Biochemist: This site on the DUF3892 domain-containing protein from Bacillota sets greasy helical side chains among charged and polar ones. How does a nanobody cover the first kind without stranding the second?

Target: MADYYIHAVNQEKDVIKKVKTCTSYTSSGPGYSTEKTRTSVELDIDIFKKTIYTIYKNSNGNWTLGAKVITEKVDGKTYIKTEANGKKCDNLDNIEQY

Starting nanobody: EVQLVESGGGLVQPGGSLRLSCAASGRTLSTYTVGWFRQAPGQEREFVALIRWGGGKTDYSDSAKGRFTISRDNAKNTVYLQMNSLKPEDTGVYFCAAYDNLLADFAYWGQGTQVTVSS

Computed backbone of the complex, before any changes:
């Protein structure tokens, strides 16, 4: 059960600036979408303790549940990433860029 | 909706102190979660501290814990950030922002106040 889903990311170089979120989706796509800043996502996870997952369009064209979104601190900097993706930087796997 | 104006920034030596103020008009801040954020040149805006509506529970970034204190004065419709033991890495523009429950995000931002910590 997720509080919301991230379905698109605005990422410049290796830094996520903002994301698009929704509270519901079907195989046809995300429901009503809103934009949140990177900082708000960090606070949602670390302070407000919200549960957040990615969703993405698979190779069959269907939208499906991705991985849990977490924060990770590396060298004093906090990164937003999917759980267990092994990255040491901002990385929400292969969700849509915008 | 709510308009926010920051003040209290300036030039200060390392180890010094500043108190920033976030004064509101249009609406009372007592019903908002209010946060302080900062941005150094070439850096992303980062969270510093927040104070929640109601009981005033506070949260701090790791860099702010033990040095900064956020507080609220409802009579003056103002939120403060007391910054002690300032370091050069605290240099930046400090913004206050108010959280909009309907948007589920910080939606109302001030123009910012410059804090410069240099020897």

Structural biologist: Every structure and binding effect here is a model's prediction, presumably a sensible guess, and none is measured. Numbering is sequential along each chain, with no antibody scheme.

At the start, the nanobody's framework F37 and F47 and its CDR3 F106 lie against target L43, while CDR3 Y99 covers target F48. Framework E44 and D62 form salt bridges with target K17 and K73. Each design is compared with the parent, the best one so far.

Biochemist: What does L50->F + R52->M do in the binder's CDR2?

Structural biologist: It is expected to hurt. In the parent, L50 grazes target I47 and F48, and R52 hydrogen-bonds to the backbone of I47. Methionine cannot replace that bond and phenylalanine adds bulk, but the model finds no reliable pose, so neither swap can be singled out.

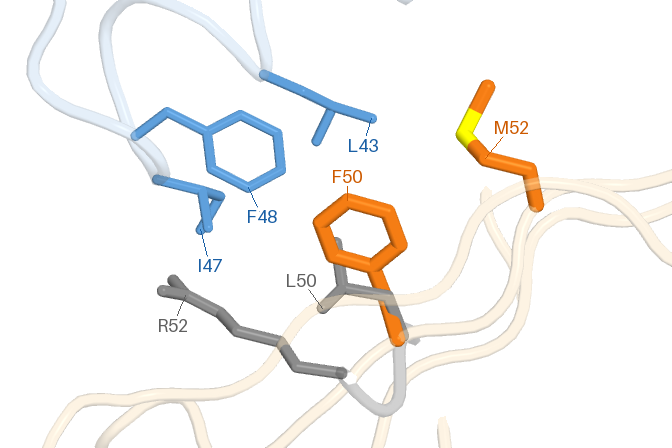
L50->F + R52->M near target L43, I47 and F48, with old side chains gray, new ones orange and target residues blue. Here and below, any dashes link polar atoms that lie close in one sampled model; some don't hold up in repeat predictions, and the text doesn't count them.

Biochemist: And D59->I + D105->T, in CDR2 and CDR3?

Structural biologist: Computed binding goes down. Binder D59 rests against target I47, and D105 hydrogen-bonds to target S40. Isoleucine might seem a natural neighbor for I47, but the pair removes two negative charges and leaves the binder's placement uncertain.

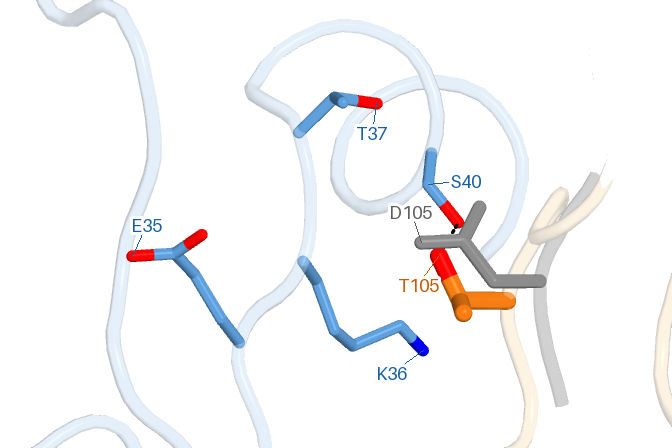
D105->T beside target E35, K36, T37 and S40.

Biochemist: What about D105->T alone?

Structural biologist: That is predicted to be deleterious too, again without a dependable pose, so this swap suffices for a loss. Threonine can hydrogen-bond, but its short, branched side chain may not reach target S40 as aspartate does.

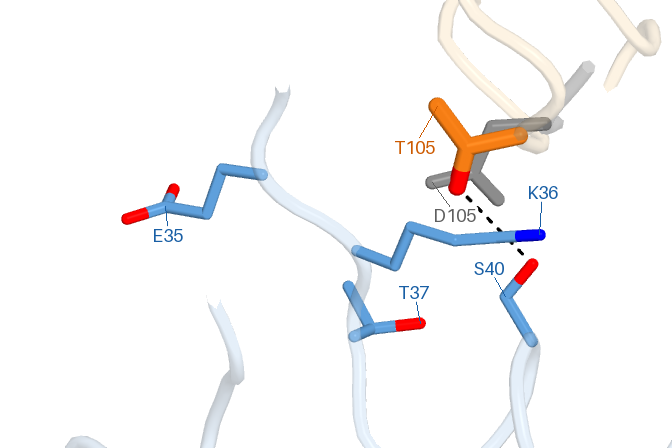
D105->T with target K36 and S40 nearby.

Biochemist: How does D105->I fare?

Structural biologist: It is expected to reduce affinity. No clear arrangement emerges, and isoleucine has no polar group to offer target S40, which suggests this spot suits a hydrogen-bonding side chain.

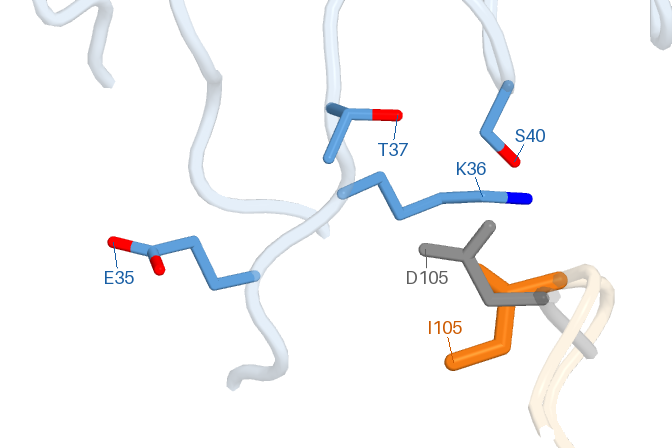
D105->I next to target E35, K36, T37 and S40.

Biochemist: And W53->R in CDR2 + D105->L?

Structural biologist: The pair is predicted to be harmful, and its docking is unresolved. Binder W53 has no lasting target contact to lose, whereas leucine removes the group that bonds to target S40. That echoes the isoleucine result, though arginine's share is unknown.

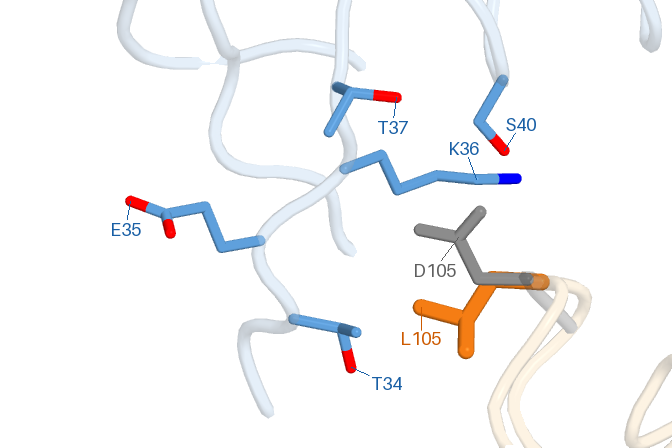
D105->L alongside target T34, E35, K36, T37 and S40.

Biochemist: What happens with R52->V + D105->E?

Structural biologist: Computed binding drops sharply, with no trustworthy pose. Both side chains that bond to target I47 and S40 change at once. Glutamate keeps the charge but may overshoot, and valine cannot donate a side-chain hydrogen bond. Either could matter.

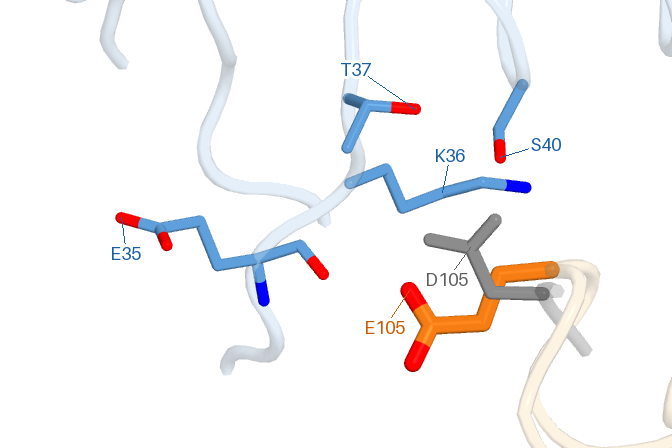
D105->E near target E35, K36, T37 and S40.

Biochemist: And R52->H by itself?

Structural biologist: It is expected to enhance affinity greatly, and this design becomes the parent. Arginine's bond to the target I47 backbone disappears, and histidine only brushes I47 and F48. Those contacts hardly explain the gain, though a compact, mostly neutral ring may suit this greasy patch better than a long, charged chain. In this parent, binder Y99 also hydrogen-bonds to target K50.

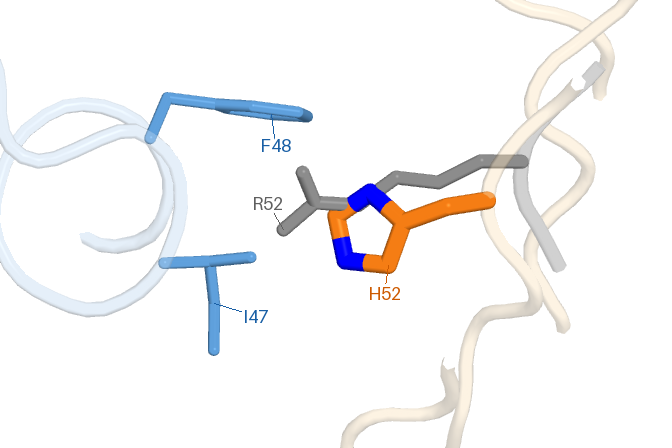
R52->H beside target I47 and F48.

Biochemist: What does T33->S do in CDR1?

Structural biologist: It is predicted to be strongly deleterious. Threonine lightly touches target F48, while serine, a methyl group smaller, makes no consistent contact. Binder L50 settles against F48, but Y99 loses its bond to target K50. A small deletion seems to rearrange the neighbors in this parent.

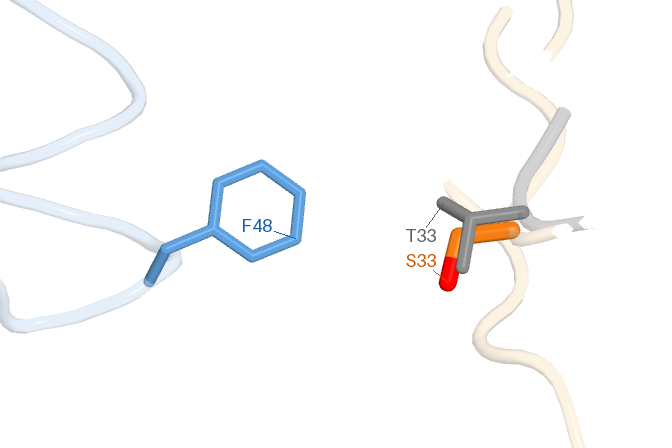
T33->S near target F48.

Biochemist: And D105->N?

Structural biologist: That is expected to hurt. Asparagine has aspartate's shape and keeps the bond to target S40. Binder T33 and F106 gain contact with target F48, and Y99 switches its hydrogen bond from target K50 to D44. The missing negative charge, close to target K36, may outweigh the added packing.

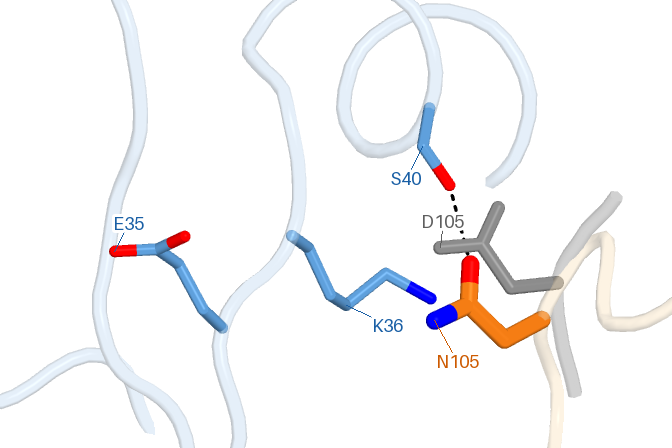
D105->N beside target E35, K36 and S40.

Biochemist: What about Y99->W + A104->V, both in CDR3?

Structural biologist: Computed binding falls steeply, and the model cannot place the binder reliably. In the parent, Y99 covers target F48 and bonds to K50, while the backbone of A104 bonds to target K36. Tryptophan lacks the hydroxyl and branched valine could distort the loop, but their effects are not separable.

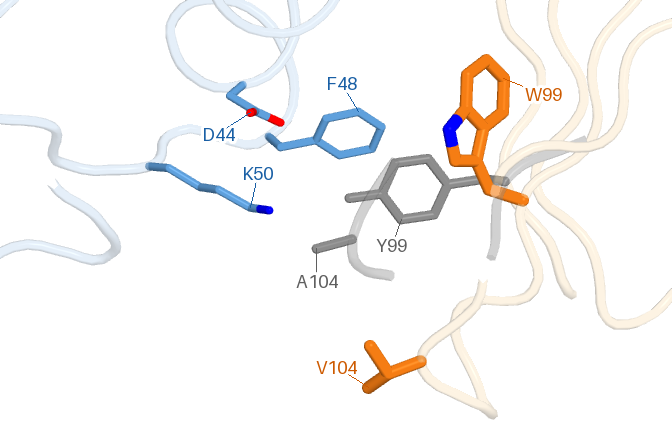
Y99->W + A104->V laid onto the earlier design's pose, with target D44, F48 and K50.

Biochemist: And A104->Q + A107->G in the same loop?

Structural biologist: This is predicted to be beneficial, and both swaps pass into the new parent. Q104 keeps the backbone bond to target K36 and adds a hydrogen bond to K50, a good match for a long, neutral amide. Binder D105 now leans on K36, and F106 on target F48. Position 107 stays clear of the target, but glycine may let the loop adjust, so the credit belongs to the pair.

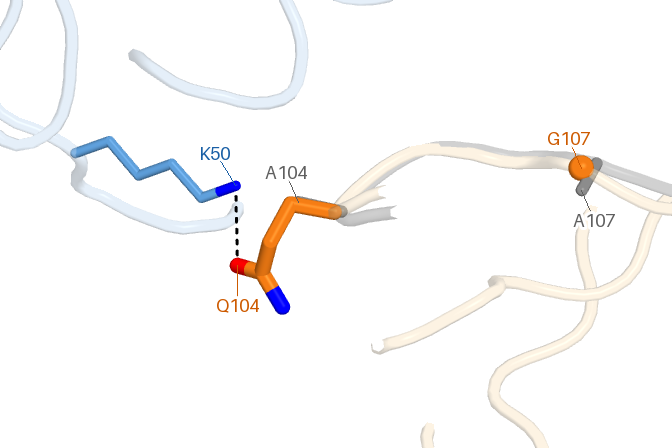
A104->Q + A107->G with target K50.

Biochemist: On that parent, what does T33->S + D105->N do?

Structural biologist: It is predicted to be neutral, so the parent stays. N105 retains aspartate's contacts with target K36 and S40. S33 meets target F48, which threonine does not do in this parent, and binder L50 and H52 join it. Meanwhile Y99 trades target K50 for D44, and binder E44 stops packing against target K17. The gains and losses seem to cancel.

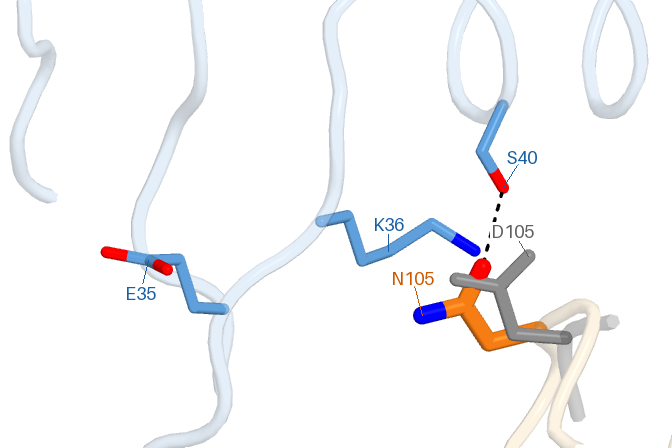
D105->N near target E35, K36 and S40.

Biochemist: And D105->N alone on this parent?

Structural biologist: It is expected to reduce affinity severely. Yet N105 keeps both contacts and adds a bond to the target E35 backbone. Binder Q104 reaches the backbone of target D3, H52 meets F48, and Y99 again leaves K50 for D44. The contacts do not account for the drop, though the lost charge beside K36 might. By comparison, T33->S appears to compensate in the previous design.

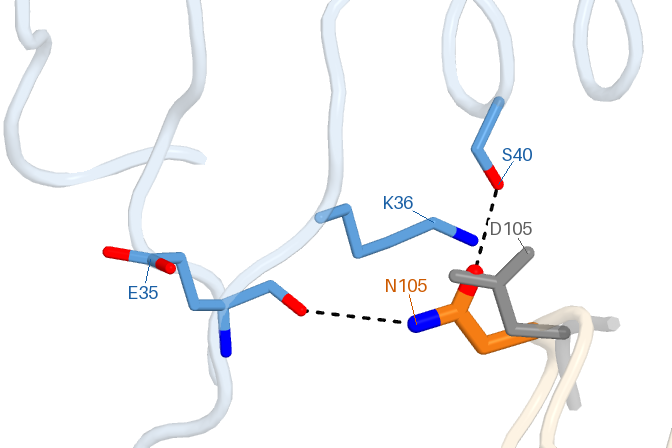
D105->N with target E35, K36 and S40.

Biochemist: How about L50->F + D59->N?

Structural biologist: That is predicted to be very harmful. Binder L50 and D59 both rest on target I47 in the parent, and the new design has no settled pose. Both designs with F50 lose theirs, hinting at crowding, but each carries a second swap.

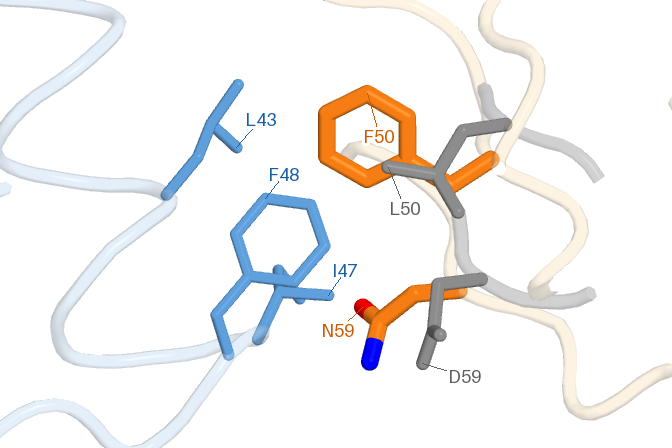
L50->F + D59->N near target L43, I47 and F48.

Biochemist: And L50->G + D105->N?

Structural biologist: Computed binding goes down a long way. Glycine gives up leucine's contact with target I47, and N105 stays on K36 without bonding to S40. Binder F37 loses target T39, and E44 loses its salt bridge to K17, despite new contacts from H52 and Y99. D105->N alone already carries a large predicted cost, so glycine's part is unclear.

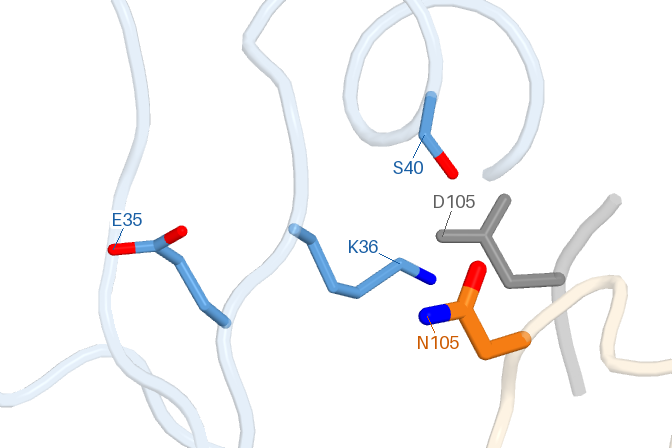
D105->N next to target E35, K36 and S40.

Biochemist: What about W53->R + D105->N?

Structural biologist: It is predicted to be harmless but no improvement. N105 holds on to target K36 and S40, Q104 adds contacts with D3 and K50, and Y99 moves from K50 to D44. Against D105->N alone, arginine appears to recover the loss. Neither W53 nor R53 touches the target steadily, so the effect is presumably indirect, through loop shape or charge.

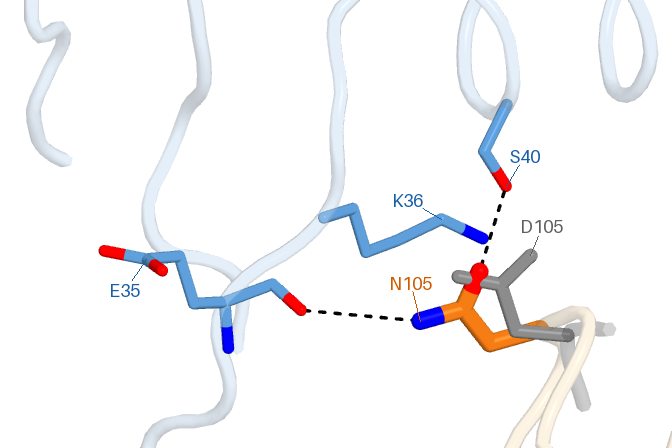
D105->N alongside target E35, K36 and S40.

Biochemist: And F106->I in CDR3?

Structural biologist: It is expected to hurt badly. Phenylalanine spans target L43 and F48, and with isoleucine no convincing pose remains. Both are hydrophobic, so the ring's reach and flat face probably matter.

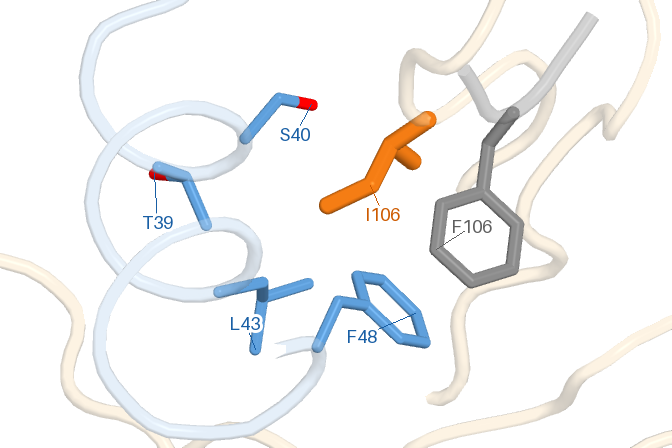
F106->I near target T39, S40, L43 and F48.

Biochemist: What does T33->S + W53->R do?

Structural biologist: It is expected to help, and both swaps are kept. Binder S33, L50 and H52 gather on target F48, and Y99 bonds to target D44, while R53 still makes no stable contact. The framework gives up the F37 and R45 contacts with target T39 and the packing of E44 on K17. Each swap offsets D105->N separately, and here they act with aspartate intact. Since T33->S is strongly unfavorable on an earlier parent, its value seems to depend on its surroundings.

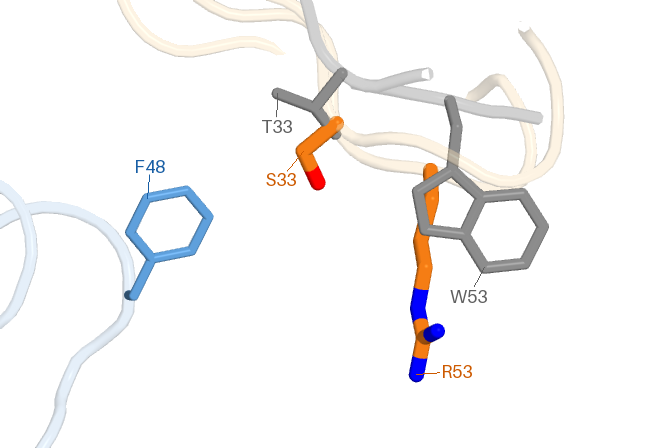
T33->S + W53->R with target F48.

Biochemist: Which design comes out best overall?

Structural biologist: That one, carrying T33->S + R52->H + W53->R + A104->Q + A107->G. Its interface is confidently modelled, and its predicted binding is far better than the starting nanobody's.

Final nanobody: EVQLVESGGGLVQPGGSLRLSCAASGRTLSTYSVGWFRQAPGQEREFVALIHRGGGKTDYSDSAKGRFTISRDNAKNTVYLQMNSLKPEDTGVYFCAAYDNLLQDFGYWGQGTQVTVSS

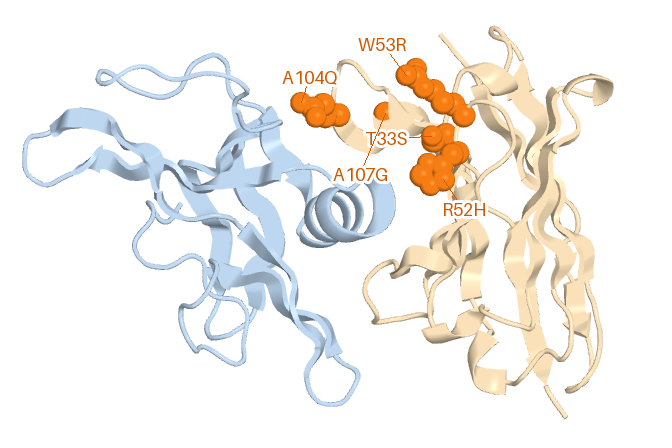
The whole final complex, with the target pale blue, the binder pale orange and side chains that differ from the start as orange spheres.

Biochemist: So what does this target want from a binder?

Structural biologist: The predictions favor close cover of its hydrophobic helical patch. Binder F37, F47 and F106 take target L43, D59 rests on I47, and S33, L50, H52, Y99 and F106 surround F48. That argues for an aromatic ring at 106, leucine at 50 and histidine rather than arginine at 52.

Around the rim, they favor matched polar groups. Binder D105 bonds to target S40 and forms a salt bridge with K36, Q104 engages D3, K36 and K50, and Y99 bonds to D44. The acidic binder residues E44 and D62 pair with target K17 and K73. S33 with R53, and G107 with Q104, are best kept as pairs.

They disfavor replacing aspartate at 105, even with asparagine, and trading the ring at 106 for isoleucine. Changing the size of residue 50 or enlarging 99 also looks risky, though that evidence comes only from paired swaps.